# Side-chain replacements in a minibinder for ribosomal protein uS8

The target was uS8, an RNA-binding protein of the small ribosomal subunit. Its site consisted mainly of strands and loops, where exposed hydrophobic and aromatic side chains lay among lysines and arginines.

Target sequence: MANHDPISDMLTRIRNASEKRHETTRIPASRMSRSIAKVLQKEGFIAQISEEGEGFKTQLVLELKYSGKHRHPTIRSMQRVSKPGLRIYKNTRGLPKILGGLGVAIISTSKGVMSDRDARKQGVGGEVLCYVY

Starting minibinder, 85 residues: MEMYKQTAHVIIDFLDPADKDDTKHITFTLSGEVEEDQATYDEEGPAYKEMKAAAEERGKEYLEKNGYDADQANVVLFPQFTLLQ

This is the structural model for those sequences.
Amino acid sequence: MANHDPISDMLTRIRNASEKRHETTRIPASRMSRSIAKVLQKEGFIAQISEEGEGFKTQLVLELKYSGKHRHPTIRSMQRVSKPGLRIYKNTRGLPKILGGLGVAIISTSKGVMSDRDARKQGVGGEVLCYVY
Amino acid sequence: MEMYKQTAHVIIDFLDPADKDDTKHITFTLSGEVEEDQATYDEEGPAYKEMKAAAEERGKEYLEKNGYDADQANVVLFPQFTLLQ
């Protein structure tokens, strides 16, 4: 098991749970995983965040969203952008618009982890962690 | 059985040697037709992988023609599907 990139592991867990139509998925809690989850919730990709366990064994429990009669996952795709060996940095003007604004970029900035929309509002750039649609 | 029009929004992020603190990107759309059982968001599926390979090839062509290093690029695609007819 490769734990070299915890962000990739988080995205994979969420994607797999969504594909299988699970109601929740569990992610090891960390400052980074909490921050990414908060952005996902704020942008409407997940419903709720709760925590279970204690200390270093704490898990984030993410409640996934589905829509329509066929329960299509609200999260259709999550793709790691910046990764070991190729870090992707962008200023506010260089941030792409994901699917005309239907998707988001999650960016680690000096002012915290935030969406591309929030980064533009605050005038900050940073490392692009992932794209979500 | 049923056929779908598959489109993919492609984003290629790449390094600009003149400004390594601010990467550049290009975007484009690829399209094709797939059978119903291939109209999925499965990134491990053959239809997704085939379209990603096409995106990488087109991206490599653009980057090399414009003097950029295709090995310093990240390719992302988002497929969408529309039922034909």

All structures and binding outcomes were estimated by computation, and none was measured. Each candidate was made from the best design so far and compared with it.

## The binder's contact loops

Thr23Ser was predicted to improve binding. This loop position kept its hydrogen bonds to the backbone of target Tyr89, gave up contact with target Ile88 and gained a backbone hydrogen bond to target Lys90. That exchange varied between later models, so it was an uncertain explanation. Ser23 was retained.

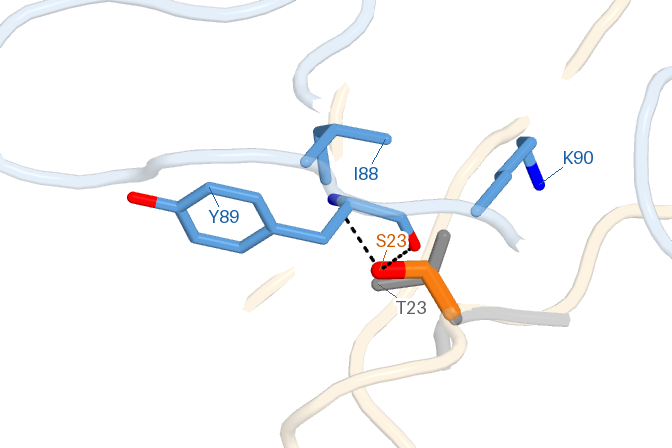
Thr23Ser beside target Ile88, Tyr89 and Lys90, with the old side chain gray, the new one orange and target residues blue. The close-ups each come from a single predicted structure, whose polar contacts are dashed; some don't hold up in repeat predictions, and the text doesn't count them.

With Glu43Met and Ala54Lys, predicted binding went up. Loop residue 43 traded a salt bridge to target Arg15 and a hydrogen bond to target Gln79 for methionine packing against both, while helix residue 54 made no steady contact. Their contributions were not separated, and both were kept.

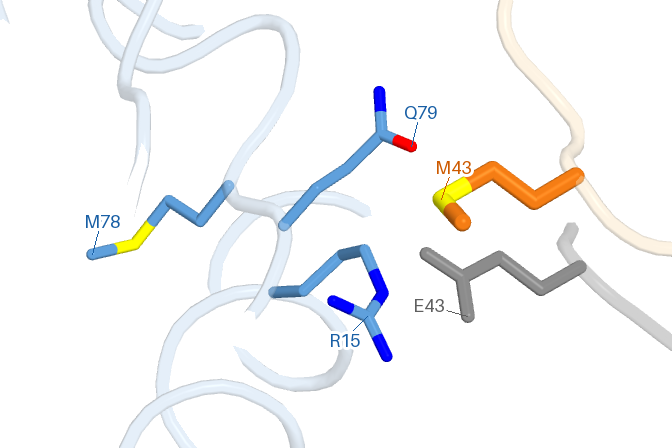
Glu43Met near target Arg15, Met78 and Gln79.

## The binder's strands and adjoining loops

Ser23Thr with Phe78Leu was evaluated, and the prediction was strongly unfavorable. On the third strand, Phe78 had touched target Ser77, Ile98, Leu99, Tyr131 and Tyr133, whereas leucine reached only Leu99 and Tyr133. The candidate also reversed the earlier gain at position 23, so leucine alone could not be blamed.

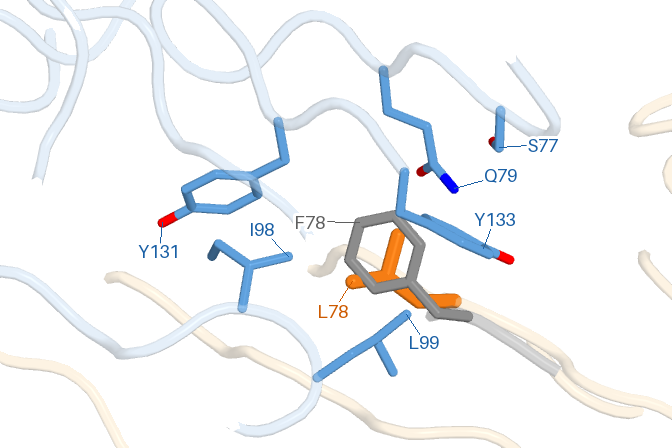
Phe78Leu among target Ile98, Leu99, Tyr131 and Tyr133.

The binder with His25Ser and Asn74Trp was a far weaker predicted hit than the best design so far. Second-strand His25 had hydrogen-bonded to target Lys90 and the Gly94 backbone while resting against Pro96. Third-strand Asn74 had touched target Val81 and hydrogen-bonded to Lys83. The new complex could not be modelled reliably, leaving the cause unresolved.

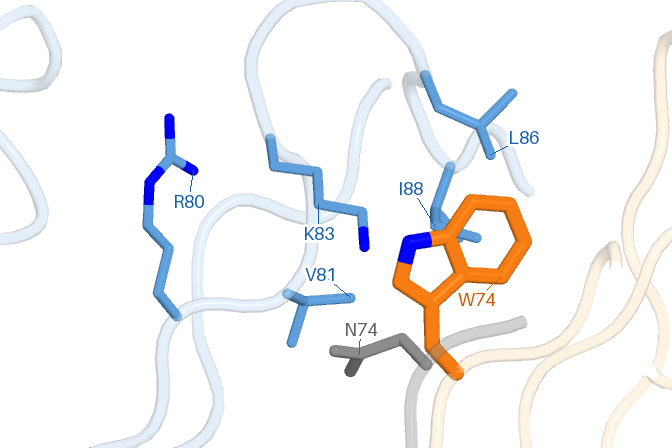
Asn74Trp with target Val81, Lys83 and Leu86.

In the Leu77Phe and Phe78Leu variant, the modelled interaction was greatly weakened. Binder Leu77 had bonded to target Gln79 through its backbone, next to the broad contact made by Phe78. No dependable binding arrangement emerged to show what had changed.

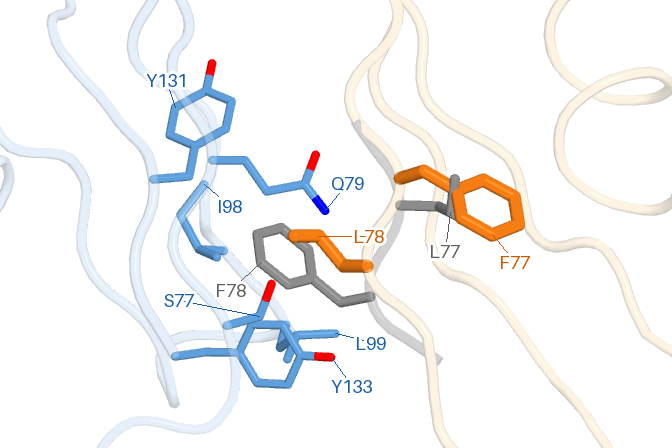
Leu77Phe and Phe78Leu with target Gln79, Leu99 and Tyr133.

Much weaker binding was computed for Lys24Tyr with Asn74Asp. Second-strand Lys24 had made a backbone hydrogen bond to target Lys90. Aspartate at 74 might have seemed suited to target Lys83, but the binder could not be placed with confidence, and the contacts offered no explanation.

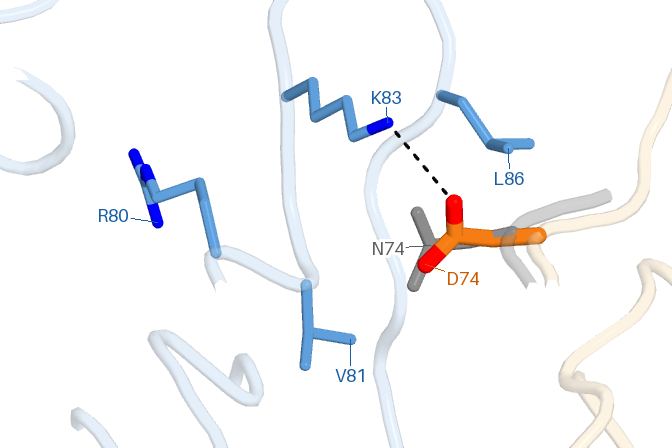
Asn74Asp with target Arg80, Val81 and Lys83.

Ile11Phe with Met43Arg was predicted to impair binding. On the first strand, phenylalanine added target Ile98 to the existing contacts with Pro96 and Tyr131, but binder His25 lost touch with that proline. Arg43 also placed a positive charge beside target Arg15. Crowding, repulsion or both may have been responsible.

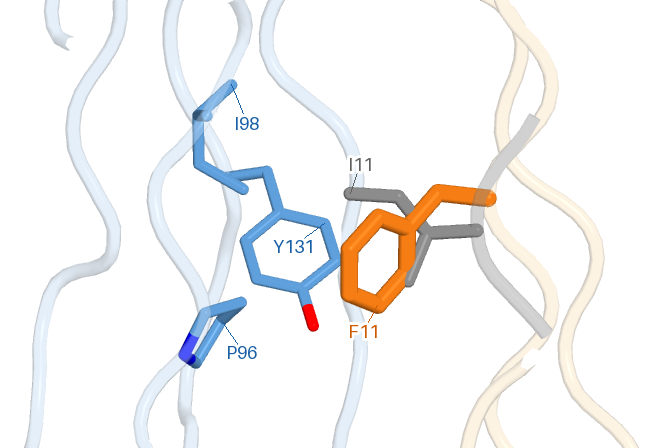
Ile11Phe against target Pro96, Ile98 and Tyr131.

With Lys20Leu and Asn74Tyr, predicted binding went down sharply. Loop residue 20 only grazed target Tyr89 in either form. Tyr74 spread across target Val81, Ser82, Lys83, Leu86 and Ile88 and hydrogen-bonded to the backbone there, while binder Phe78 lost target Ser77. The richer local contacts did not account for the decline.

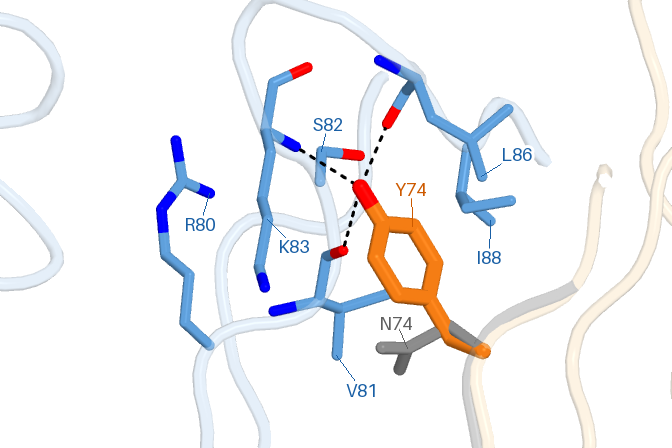
Asn74Tyr among target Val81, Ser82, Lys83, Leu86 and Ile88.

His25Ile was evaluated alone, and the prediction was unfavorable. Isoleucine still lay against target Pro96 but could not hydrogen-bond to Lys90 or Gly94. This suggested that the polar atoms of the histidine ring contributed something that hydrophobic contact could not replace.

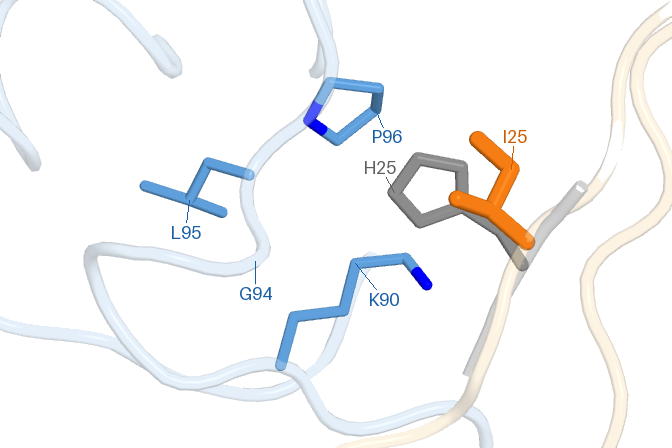
His25Ile near target Lys90, Gly94 and Pro96.

The binder with Ser23Val and His25Gln was computed to be a much weaker hit. Valine removed the hydroxyl that had bonded to the backbone of target Tyr89, and glutamine replaced the ring beside target Pro96 with a flexible amide. Without a reliable model of the complex, neither effect could be confirmed.

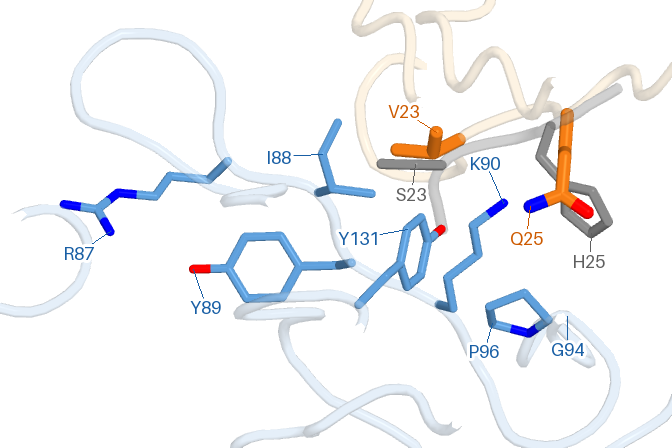
Ser23Val and His25Gln with target Tyr89, Lys90, Gly94 and Pro96.

In the Ser23Ile and Val76Trp variant, the predicted interaction was severely weakened. Third-strand Trp76 kept valine's contacts with target Gln79 and Tyr131 and added Arg80 and Val81. However, Ile23 lost the hydrogen bonds to target Tyr89, and binder Ile11 and Asp13 lost their contacts with target Tyr131. Added bulk may have disturbed the surrounding fit.

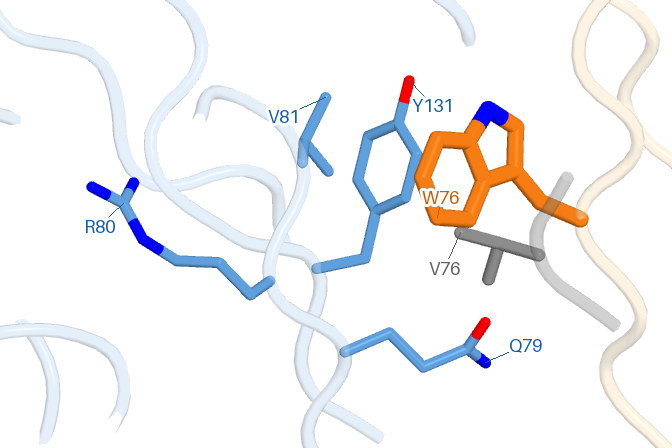
Val76Trp against target Gln79, Arg80, Val81 and Tyr131.

Tighter binding was computed for His9Gln with Ala70Pro. First-strand Gln9 remained against target Leu99 and added hydrogen bonds to the backbone of Lys97 and Leu99, a task well suited to an amide. These bonds plausibly helped, although Pro70, which had no steady target contact, may have stiffened its loop. Both replacements were carried forward.

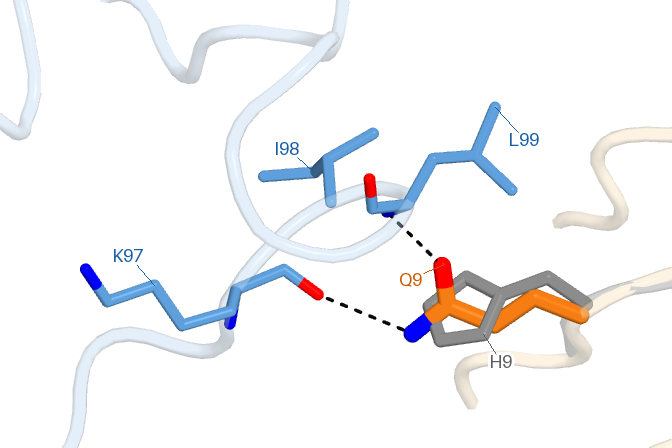
His9Gln beside target Lys97, Ile98 and Leu99.

## The surfaces around target Lys90 and Tyr133

Asp22His with Leu77Ala was predicted to improve binding. Loop residue 22 gave up hydrogen bonds to target Asn91 and lay against both Lys90 and Asn91. Ala77 preserved the backbone bond to target Gln79, and neighboring Phe78 gained contact with target Ser77 and Gln79. Either packing change could have helped, and both replacements were kept.

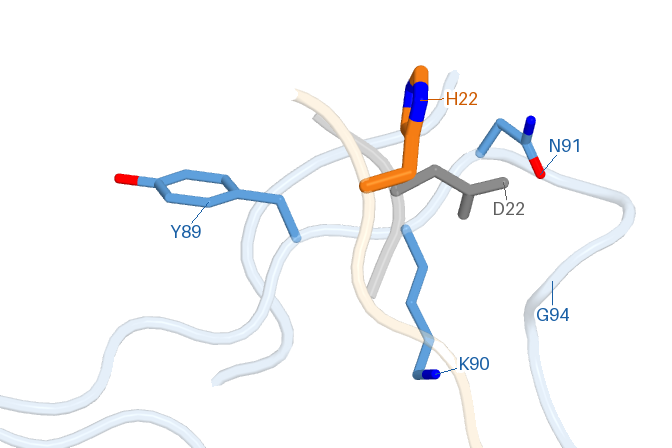
Asp22His near target Tyr89, Lys90 and Asn91.

With His22Asp and His25Gln, expected binding fell steeply. Asp22 only brushed target Lys90 and Asn91, while Gln25 lost the bond to target Gly94 and scarcely reached Pro96. Binder Ile11 also lost that proline, suggesting that this side of the interface had loosened.

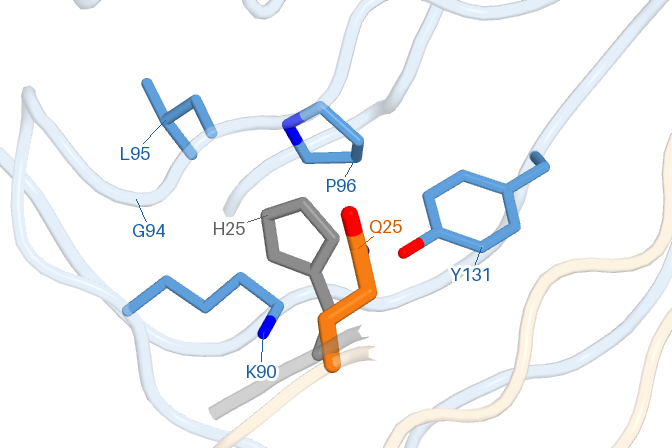
His25Gln near target Lys90, Gly94 and Pro96.

Glu2Lys, Gln72Arg and Phe78Leu were evaluated together, and the prediction was favorable. Before and after, loop residue 2 made no steady contact and loop residue 72 merely skimmed target Leu86. Leu78 retained only target Leu99 and Tyr133 from phenylalanine's wider patch, so the contacts did not explain the gain. All three were retained, including the leucine that had appeared in two much poorer candidates.

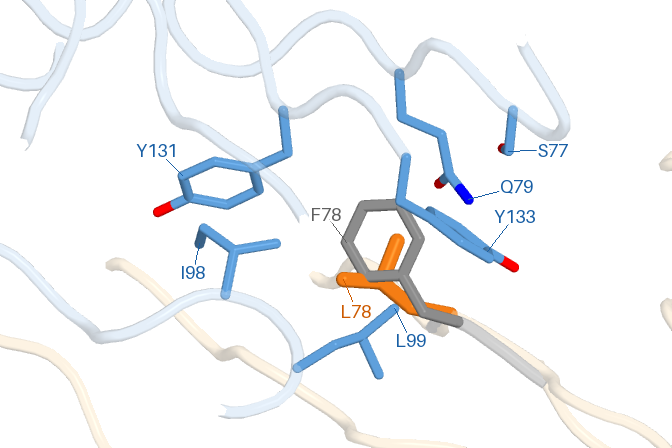
Phe78Leu among target Gln79, Ile98, Leu99, Tyr131 and Tyr133.

The binder with His25Gln and Leu78Pro was a far weaker predicted hit than the best design so far. Glutamine again failed to reproduce histidine's hydrogen bonds. Pro78 touched only target Tyr133, and binder Ala77 lost its backbone bond to target Gln79, consistent with proline distorting the strand.

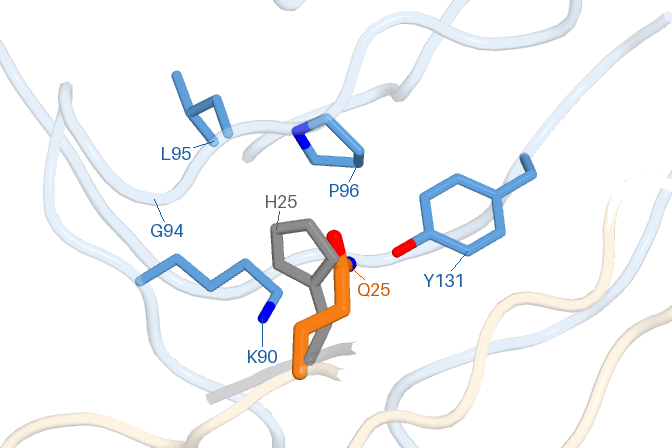
His25Gln with target Lys90, Gly94, Pro96 and Tyr131.

In the His25Ile and Tyr41Trp variant, the modelled interaction was greatly weakened. Ile25 kept only target Pro96. Loop residue Tyr41 had hydrogen-bonded to target Arg76 and lain against Arg76 and Tyr133, whereas tryptophan found no steady partner. The binder shifted on the target, and its His22 lost contact with target Lys90 and Asn91.

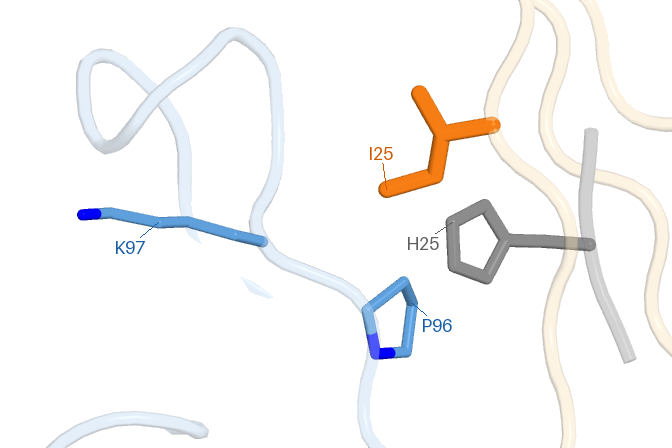
His25Ile near target Pro96 and Lys97, with the old binder superimposed on the new pose.

Far weaker binding was computed for Asp13Thr with Met43Asn. On the first strand, threonine still touched target Ile88 but lost aspartate's salt bridge to Lys90 and hydrogen bond to Tyr131. Asn43 hardly reached target Arg15 and Gln79, where methionine had rested. Either loss could have mattered.

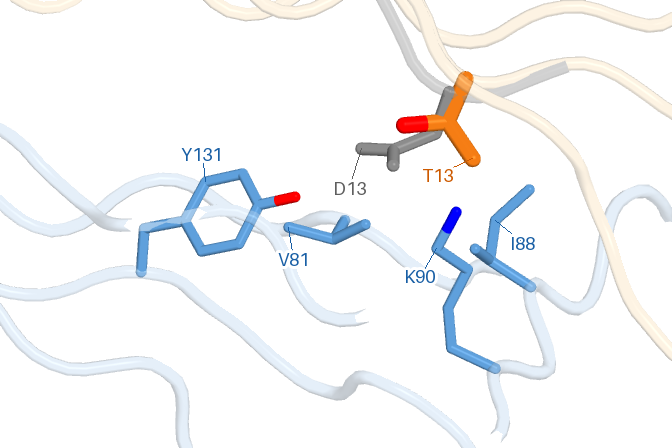
Asp13Thr near target Ile88, Lys90 and Tyr131.

Ser23Tyr was predicted to impair binding severely. Backbone pairing with target Tyr89 survived, but the side-chain hydrogen bond did not. Binder Asp13 and His25 also lost their respective hydrogen bonds to target Tyr131 and Lys90, and binder Leu15 lost target Leu86. The large ring appeared to fit poorly this close to the target strand.

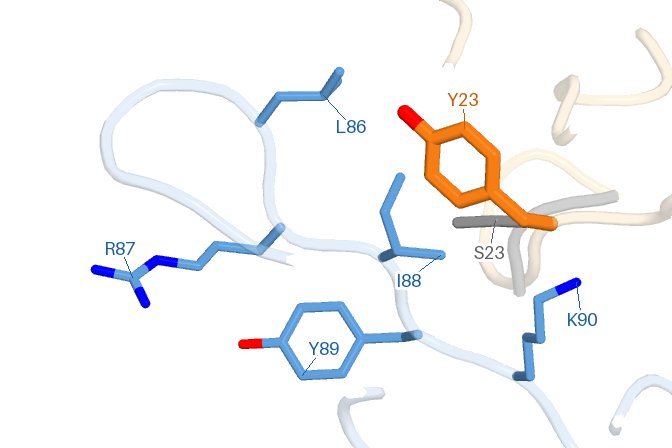
Ser23Tyr beside target Ile88, Tyr89 and Lys90.

## The whole interface

The best design overall carried Glu2Lys, His9Gln, Asp22His, Thr23Ser, Glu43Met, Ala54Lys, Ala70Pro, Gln72Arg, Leu77Ala and Phe78Leu. Its predicted binding was far better than that of the starting design, and its interface was modelled with confidence.

Final sequence: MKMYKQTAQVIIDFLDPADKDHSKHITFTLSGEVEEDQATYDMEGPAYKEMKAKAEERGKEYLEKNGYDPDRANVVALPQFTLLQ

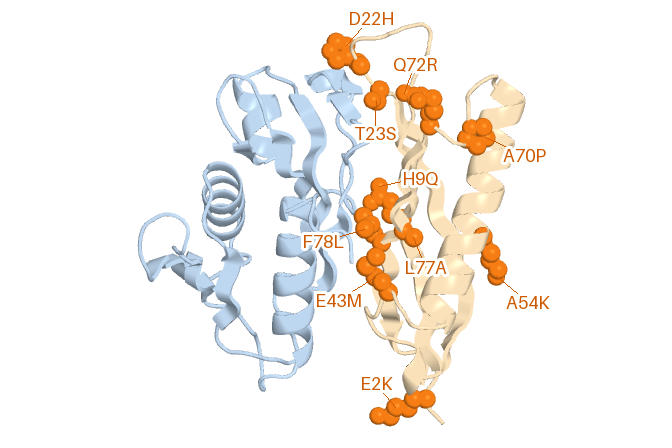
The final complex, with the target pale blue, the binder pale orange and side chains that differ from the start shown as orange spheres.

The predictions favored a binder that hydrogen-bonded to the target's exposed backbone. The clearest evidence, from single replacements, supported a small serine at 23 against target Tyr89 and histidine at 25 beside target Lys90, Gly94 and Pro96. Combined replacements gave less direct support to glutamine at 9 for the backbone of target Lys97 and Leu99, aspartate at 13 for target Lys90 and Tyr131, and asparagine at 74 for target Lys83.

Around these polar contacts, the favored design used moderately sized hydrophobic side chains at binder positions 11, 43, 76 and 78, with His22 against target Lys90 and Asn91 and Tyr41 against target Arg76. Position 78 accommodated phenylalanine or leucine, depending on the accompanying replacements.

The predictions disfavored every candidate that enlarged Ser23 or replaced His25 or Asn74. Arginine facing target Arg15, proline at 78 and larger aromatic residues at 11, 41 or 76 also appeared only in poorer candidates, although none was tested alone. Additional contacts from a bulky side chain were not a reliable sign of better predicted binding.